A phenylalanine on one helix of the target, a bacterial four helix bundle protein, offers a flat, hydrophobic ring for a binder to rest against. Elsewhere in the site lies an acidic stretch near the N-terminus. The binder is a nanobody. All structures here are computed, and every verdict on binding is a prediction drawn from the modelled interface, not a measurement.

Target sequence: MEYQDIDERTFKFSVRVIKMVLCLPNNVASWKIGGQVISSSTSINSNIVHARAGISKKDFVNHMRIALKEGKETKRWLEMIVAANLMNFKRLELLIKESNEIICILVTIIKKSIKSKY

Starting nanobody: QVQLVESGGGLVQPGGSLRLSCAASGFTFSSYAMGWFRQDPGKEREFVAALGSSGRSAAYADSVKGRFTISRDNAKNTLYLQMNNPKPEDTAVYYCARAAVNIAVRHRELYDYWGQGTQVTVSS

Computed backbone of the complex, before any changes:
Amino acid sequence: MEYQDIDERTFKFSVRVIKMVLCLPNNVASWKIGGQVISSSTSINSNIVHARAGISKKDFVNHMRIALKEGKETKRWLEMIVAANLMNFKRLELLIKESNEIICILVTIIKKSIKSKY
Amino acid sequence: QVQLVESGGGLVQPGGSLRLSCAASGFTFSSYAMGWFRQDPGKEREFVAALGSSGRSAAYADSVKGRFTISRDNAKNTLYLQMNNPKPEDTAVYYCARAAVNIAVRHRELYDYWGQGTQVTVSS
């Protein structure tokens, strides 16, 4: 059984969000909200990449905290898309579930990083 | 408990190749990112390469990129470092390490367990 790394998982999640946005109705609300959720979701992965490249544990934790913030924002945007009837919940259910799982993983990574010995 | 045992070190000529192995036990190997570090006498351990738990997400120090390849076999609980075209400056003790987080990280303080090391000497 192959375990998926969080940087790969967040990359794939961002691609799923982009593909979802391409399916939104062709109107100004969809363009604006779609742009926001693409930005926040891609920023999750981007900050994980920066965290990996960090020169210190402090830099790692800081970038991971930004990634977590972006994950929570992405979940809020996905919920707003449903609430505004731009896409029904059934179509977004798995994507929202994935956003929750990513948030939980990021919380766990941050906790472990703060508690690591040294 | 957690144990990391490096092997495969030795003497190699410049331009040759050498493969290091790290046998892991005492933990669920497939759940952890792993790394290779190296150390010259009197210097601090420096990052060489890291690999995510799935074996697909790798990071390399600039000095070894394109020459060294990190890989893993999760069925055998083994981490590898393929050293191609080694240079005299690659001479060091090489250490296998387990990351405290499931990301292929560069900073040594994010690694919680270390092997005893294996000597690699690149003849000048």

Numbering runs sequentially along each chain, with no antibody scheme. At the start, the binder's CDR3 covers target F60 and I109, while its CDR2 makes polar contacts with target D5, D7, E8 and R52. Each step changes the parent sequence, meaning the best nanobody so far.

What does V101→L in CDR3 do?

It is predicted to impair binding and is dropped. Valine rests against target I109, whereas the leucine variant cannot be placed reliably. Leucine's longer reach may fit poorly against this helix.

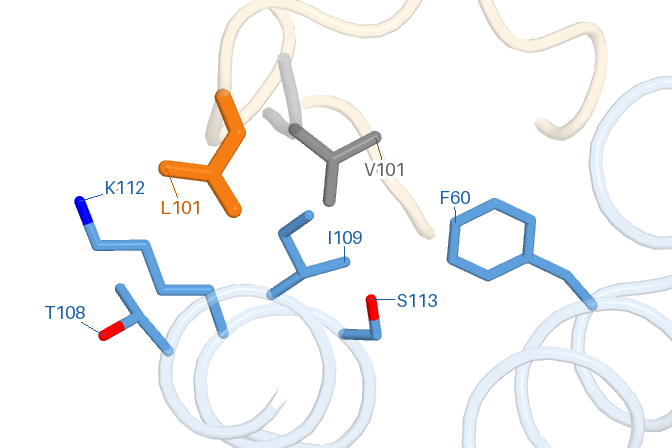
V101→L near target F60, I109 and K112, with the old side chain gray, the new one orange and target residues blue. Here and below, any dashes link polar atoms that lie close in one sampled model; the text follows the consensus of the predictions, so the two can differ.

How about S30→K in CDR1 with S57→E in CDR2?

The modelled interface deteriorates, so neither is kept. Binder S30 grazes target Y3, and S57 hydrogen bonds to target D7 and R52. The variant has no dependable pose. Glutamate may be repelled by D7, though the lysine could also contribute.

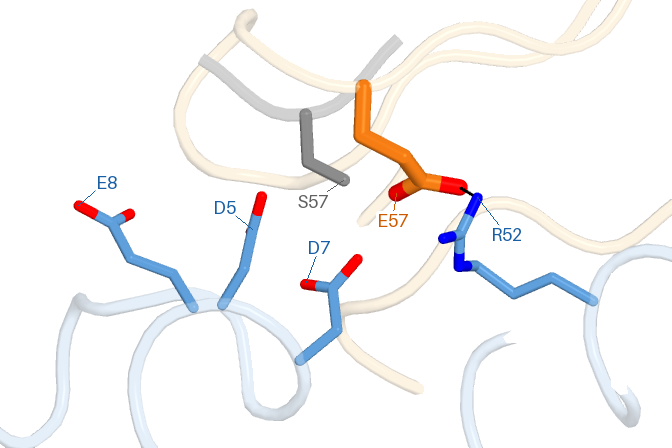
S57→E beside target D5, D7, E8 and R52.

What follows from S53→R in CDR2?

This change is predicted to improve binding and enters the parent sequence. Arginine gives up serine's side-chain hydrogen bond to target D5, keeps the backbone one, and lies against target Y3. Binder S30 and R56 also engage Y3 now. A long, positive side chain plausibly suits an aromatic ring in acidic surroundings.

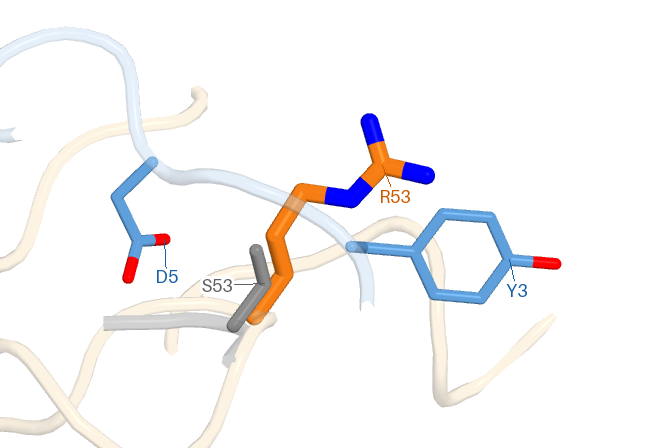
S53→R with target Y3 and D5.

What if S57→E is paired with R108→L in CDR3?

The result is expected to be a far weaker binder and is discarded. No reliable pose emerges. Binder R108 has no steady partner, while S57 bonds to target D7 and R52, so suspicion again falls on the added negative charge, without isolating it.

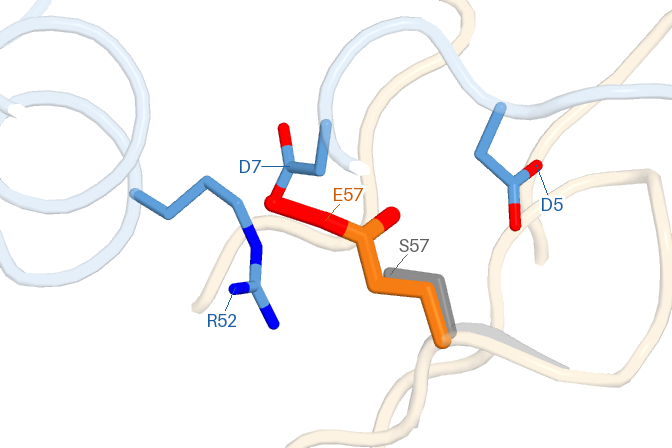
S57→E near target D5, D7 and R52.

How do S54→N in CDR2 and R106→K in CDR3 fare?

They are predicted to be very damaging, and the parent sequence stands. Binder S54's hydrogen bonds to target D5 and R106's packing against target A53 both fade to glancing contacts. Binder R53 also loses its backbone bond to D5, suggesting that a small serine lets this loop sit close.

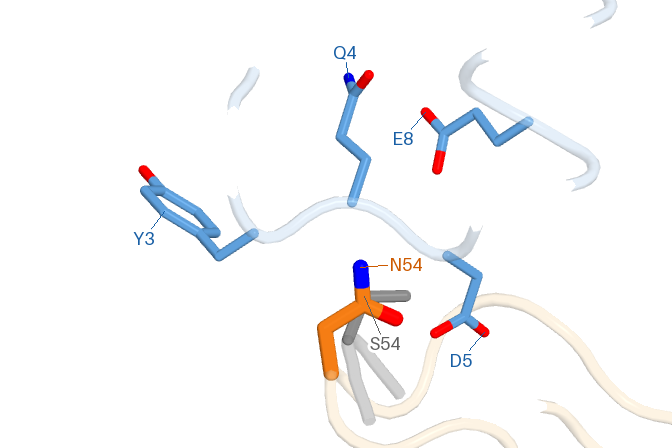
S54→N among target Y3, Q4, D5 and E8.

What comes of S30→T with R108→K?

The pair is predicted to be tolerated, but brings no clear gain and is not adopted. Threonine leans on target Y3 as serine does, and binder position 108 still lacks a steady partner. Both changes preserve the original chemistry.

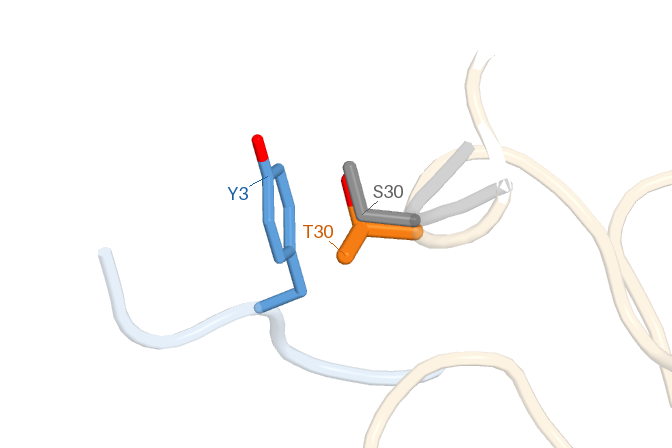
S30→T next to target Y3.

What is the effect of V101→I?

The modelled interface deteriorates, and valine stays. In the parent sequence it touches target F60, I109, K112 and S113. Isoleucine loses S113, and binder R56 loses its bond to the backbone of target Y3. Together with the leucine step, this suggests little room for an extra carbon.

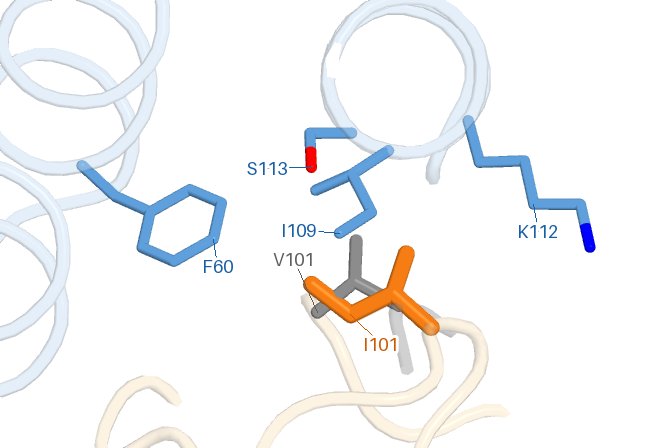
V101→I with target F60, I109, K112 and S113.

What happens with R56→G in CDR2 and R108→V?

This step is predicted to impair binding and is set aside. Glycine gives up the arginine's salt bridges to target E2 and E8 and its bond to the Y3 backbone, while the new valine only brushes target Y118. Lost charge pairing is the likelier cause, although neither change is tested alone.

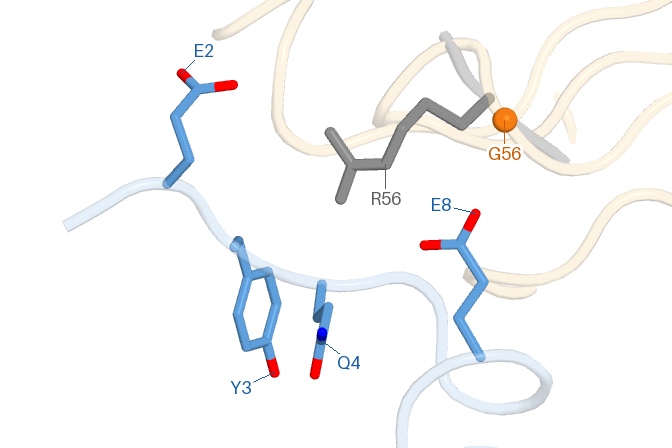
R56→G near target E2, Y3, Q4 and E8.

How does H107→F in CDR3 turn out?

The modelled interface improves, and F107 is carried forward. Histidine touches target I55 and S56 and hydrogen bonds to the I55 backbone. Phenylalanine forfeits that bond but extends the packing to target K57 and F60. Broader nonpolar contact seems to outweigh the loss, even though binder S57 and A104 also lose their bonds to target R52.

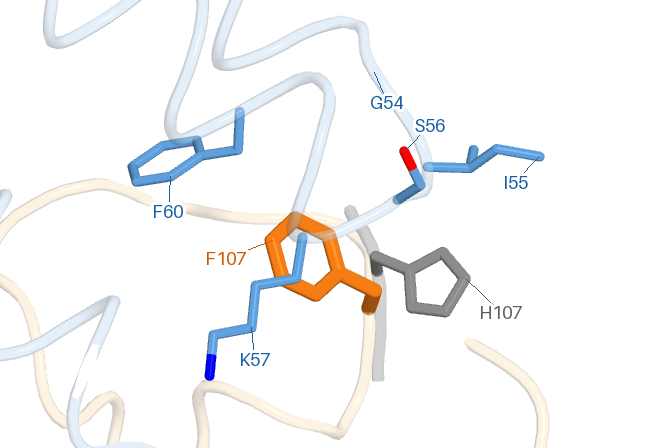
H107→F with target I55, S56, K57 and F60.

What about S54→R and S57→R together?

They are predicted to impair binding severely, so both serines remain. These hydrogen bond to target D5, and S57 also to D7, whereas the variant finds no trustworthy pose. Opposite charge alone is apparently not enough, perhaps because the arginines together crowd the close approach to D5.

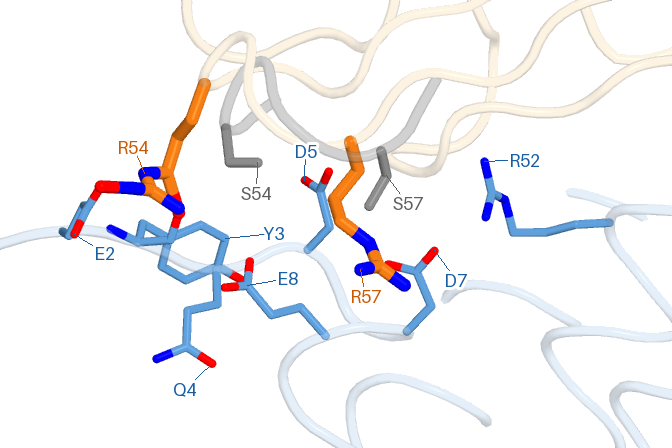
S54→R and S57→R around target D5, D7, E8 and R52.

Where does V105→F in CDR3 lead?

The variant is expected to be a much weaker binder and is rejected. Either side chain rests on target F60. Binder S57 trades its bond to target D5 for one to R52, and binder A104 regains its own bond to R52. These contacts do not explain so large a decline.

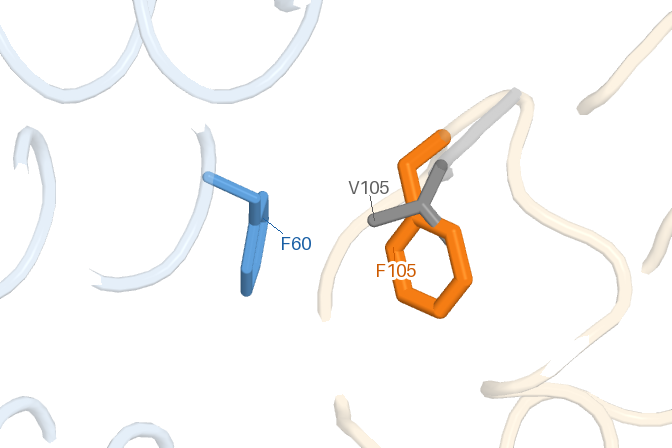
V105→F beside target F60.

What does S31→Y in CDR1 do?

The modelled interface is about as good as before, and the parent sequence keeps serine. Neither residue makes lasting contact with the target, so the ring presumably has nothing to engage.

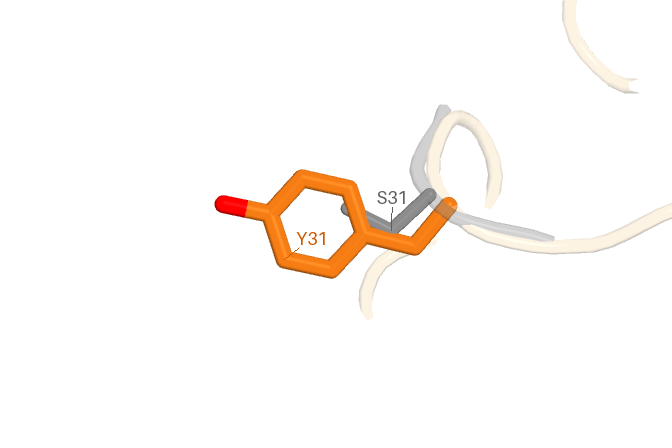
S31→Y, with no target residue close enough to draw.

How do A104→E and L110→N, both in CDR3, fare?

The modelled interface deteriorates sharply, and neither is retained. In the parent sequence, A104 skims target R52 and L110 lies against target F60 and S113. The variant cannot be placed with confidence. Glutamate may be too large, or asparagine too polar for the ring, and this step cannot separate the two.

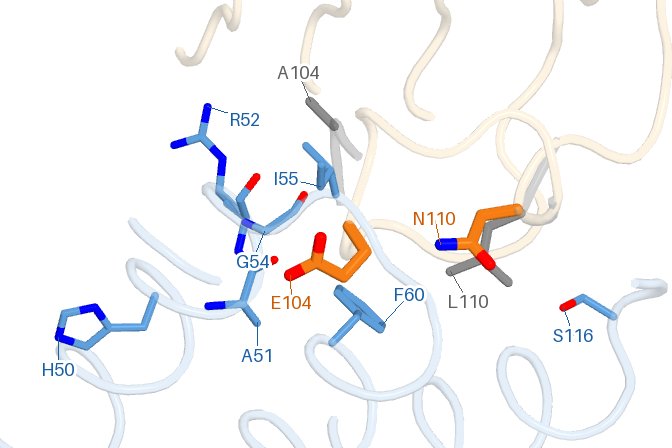
A104→E and L110→N laid onto the parent sequence's pose, near target R52, I55, F60 and S116.

What comes of S57→Y?

It is predicted to be tolerated, with no clear advantage, so serine stays. Tyrosine replaces hydrogen bonds to target D5 and D7 with packing across D5, D7, E8 and R52. Binder A104 gains packing, while R56, I103 and L110 each lose some. The exchanges appear to cancel, and bulk alone seems acceptable here.

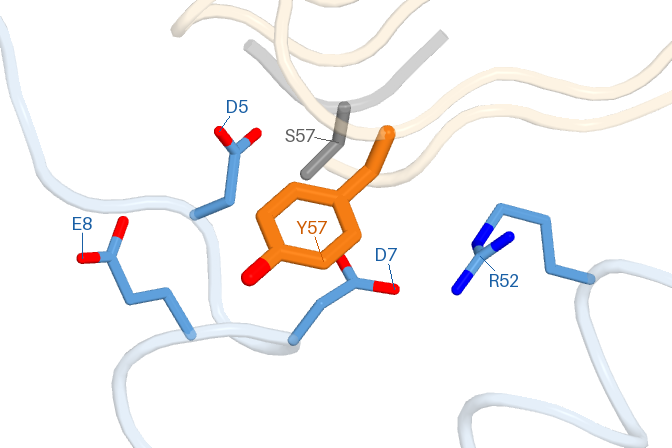
S57→Y among target D5, D7, E8 and R52.

What happens when R53→S restores the starting residue?

The reversal is predicted to be damaging, and arginine remains. Serine recovers its side-chain bond to target D5 but gives up the packing against target Y3 and Q4. This supports the idea that arginine's reach is worth more, with binder F107 present too.

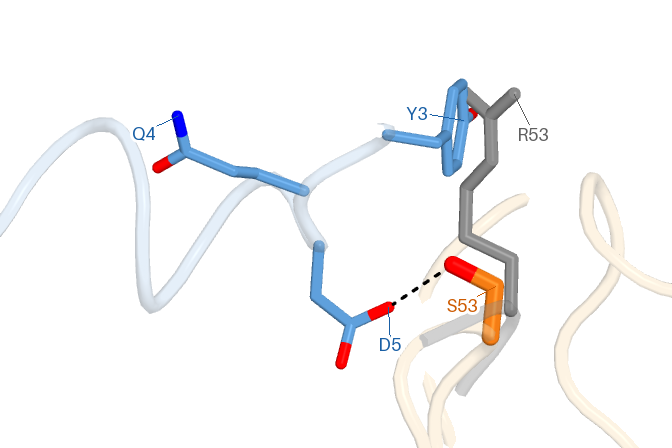
R53→S with target Y3, Q4 and D5.

What is the effect of Y32→S in CDR1 with A100→S in CDR3?

The pair is predicted to be advantageous, and both are kept. Binder position 32 has no steady target contact either way, and S100 only grazes target K112, as alanine does, plus S116. Elsewhere, binder R53 gains a hydrogen bond to the backbone of target Q4, and the backbone of binder A104 bonds to target R52. The benefit may come indirectly from how the loops settle, and neither change can be credited alone.

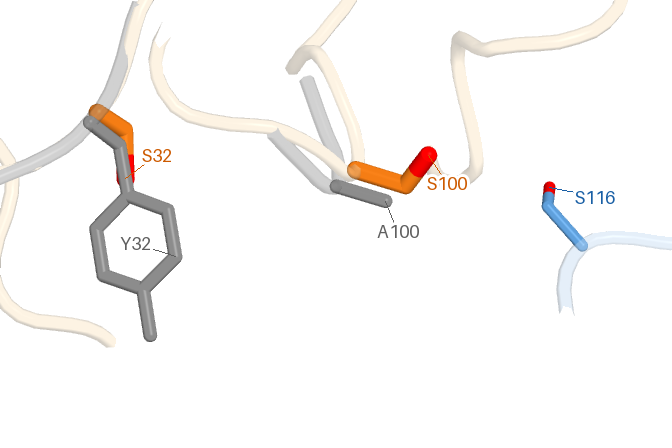
A100→S and Y32→S, with target S116.

The best design overall carries Y32→S, S53→R, A100→S and H107→F. It is expected to be a far stronger binder than the start, though its modelled interface is only moderately confident.

Final sequence: QVQLVESGGGLVQPGGSLRLSCAASGFTFSSSAMGWFRQDPGKEREFVAALGRSGRSAAYADSVKGRFTISRDNAKNTLYLQMNNPKPEDTAVYYCARASVNIAVRFRELYDYWGQGTQVTVSS

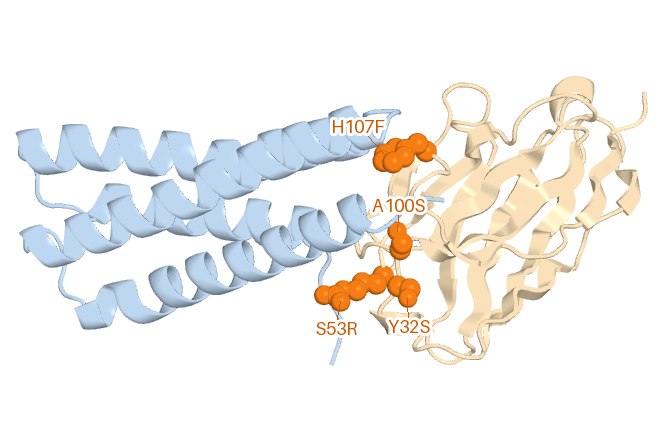
The final complex, with the target pale blue, the binder pale orange and side chains that differ from the start as orange spheres.

So what does this target want from a binder?

At the acidic N-terminal stretch, the predictions favor a CDR2 that mixes long positive side chains with small polar ones. Binder R53 lies on target Y3, R56 pairs with target E2 and E8, and S54 and S57 hydrogen bond around target D5 and D7. Tyrosine is also tolerated at binder position 57.

Around target F60 and I109, they favor a hydrophobic CDR3 with closely matched sizes: phenylalanine at 107, valines at 101 and 105, and the original I103 and L110. Serines at binder positions 32 and 100 are favored as a pair.

The predictions argue against enlarging binder V101 or V105, or shortening R53 to serine. Less certainly, because these changes come only in pairs, they also disfavor glutamate or arginine at 57, larger residues at 54, removal of R56, and polar replacements at 104 and 110.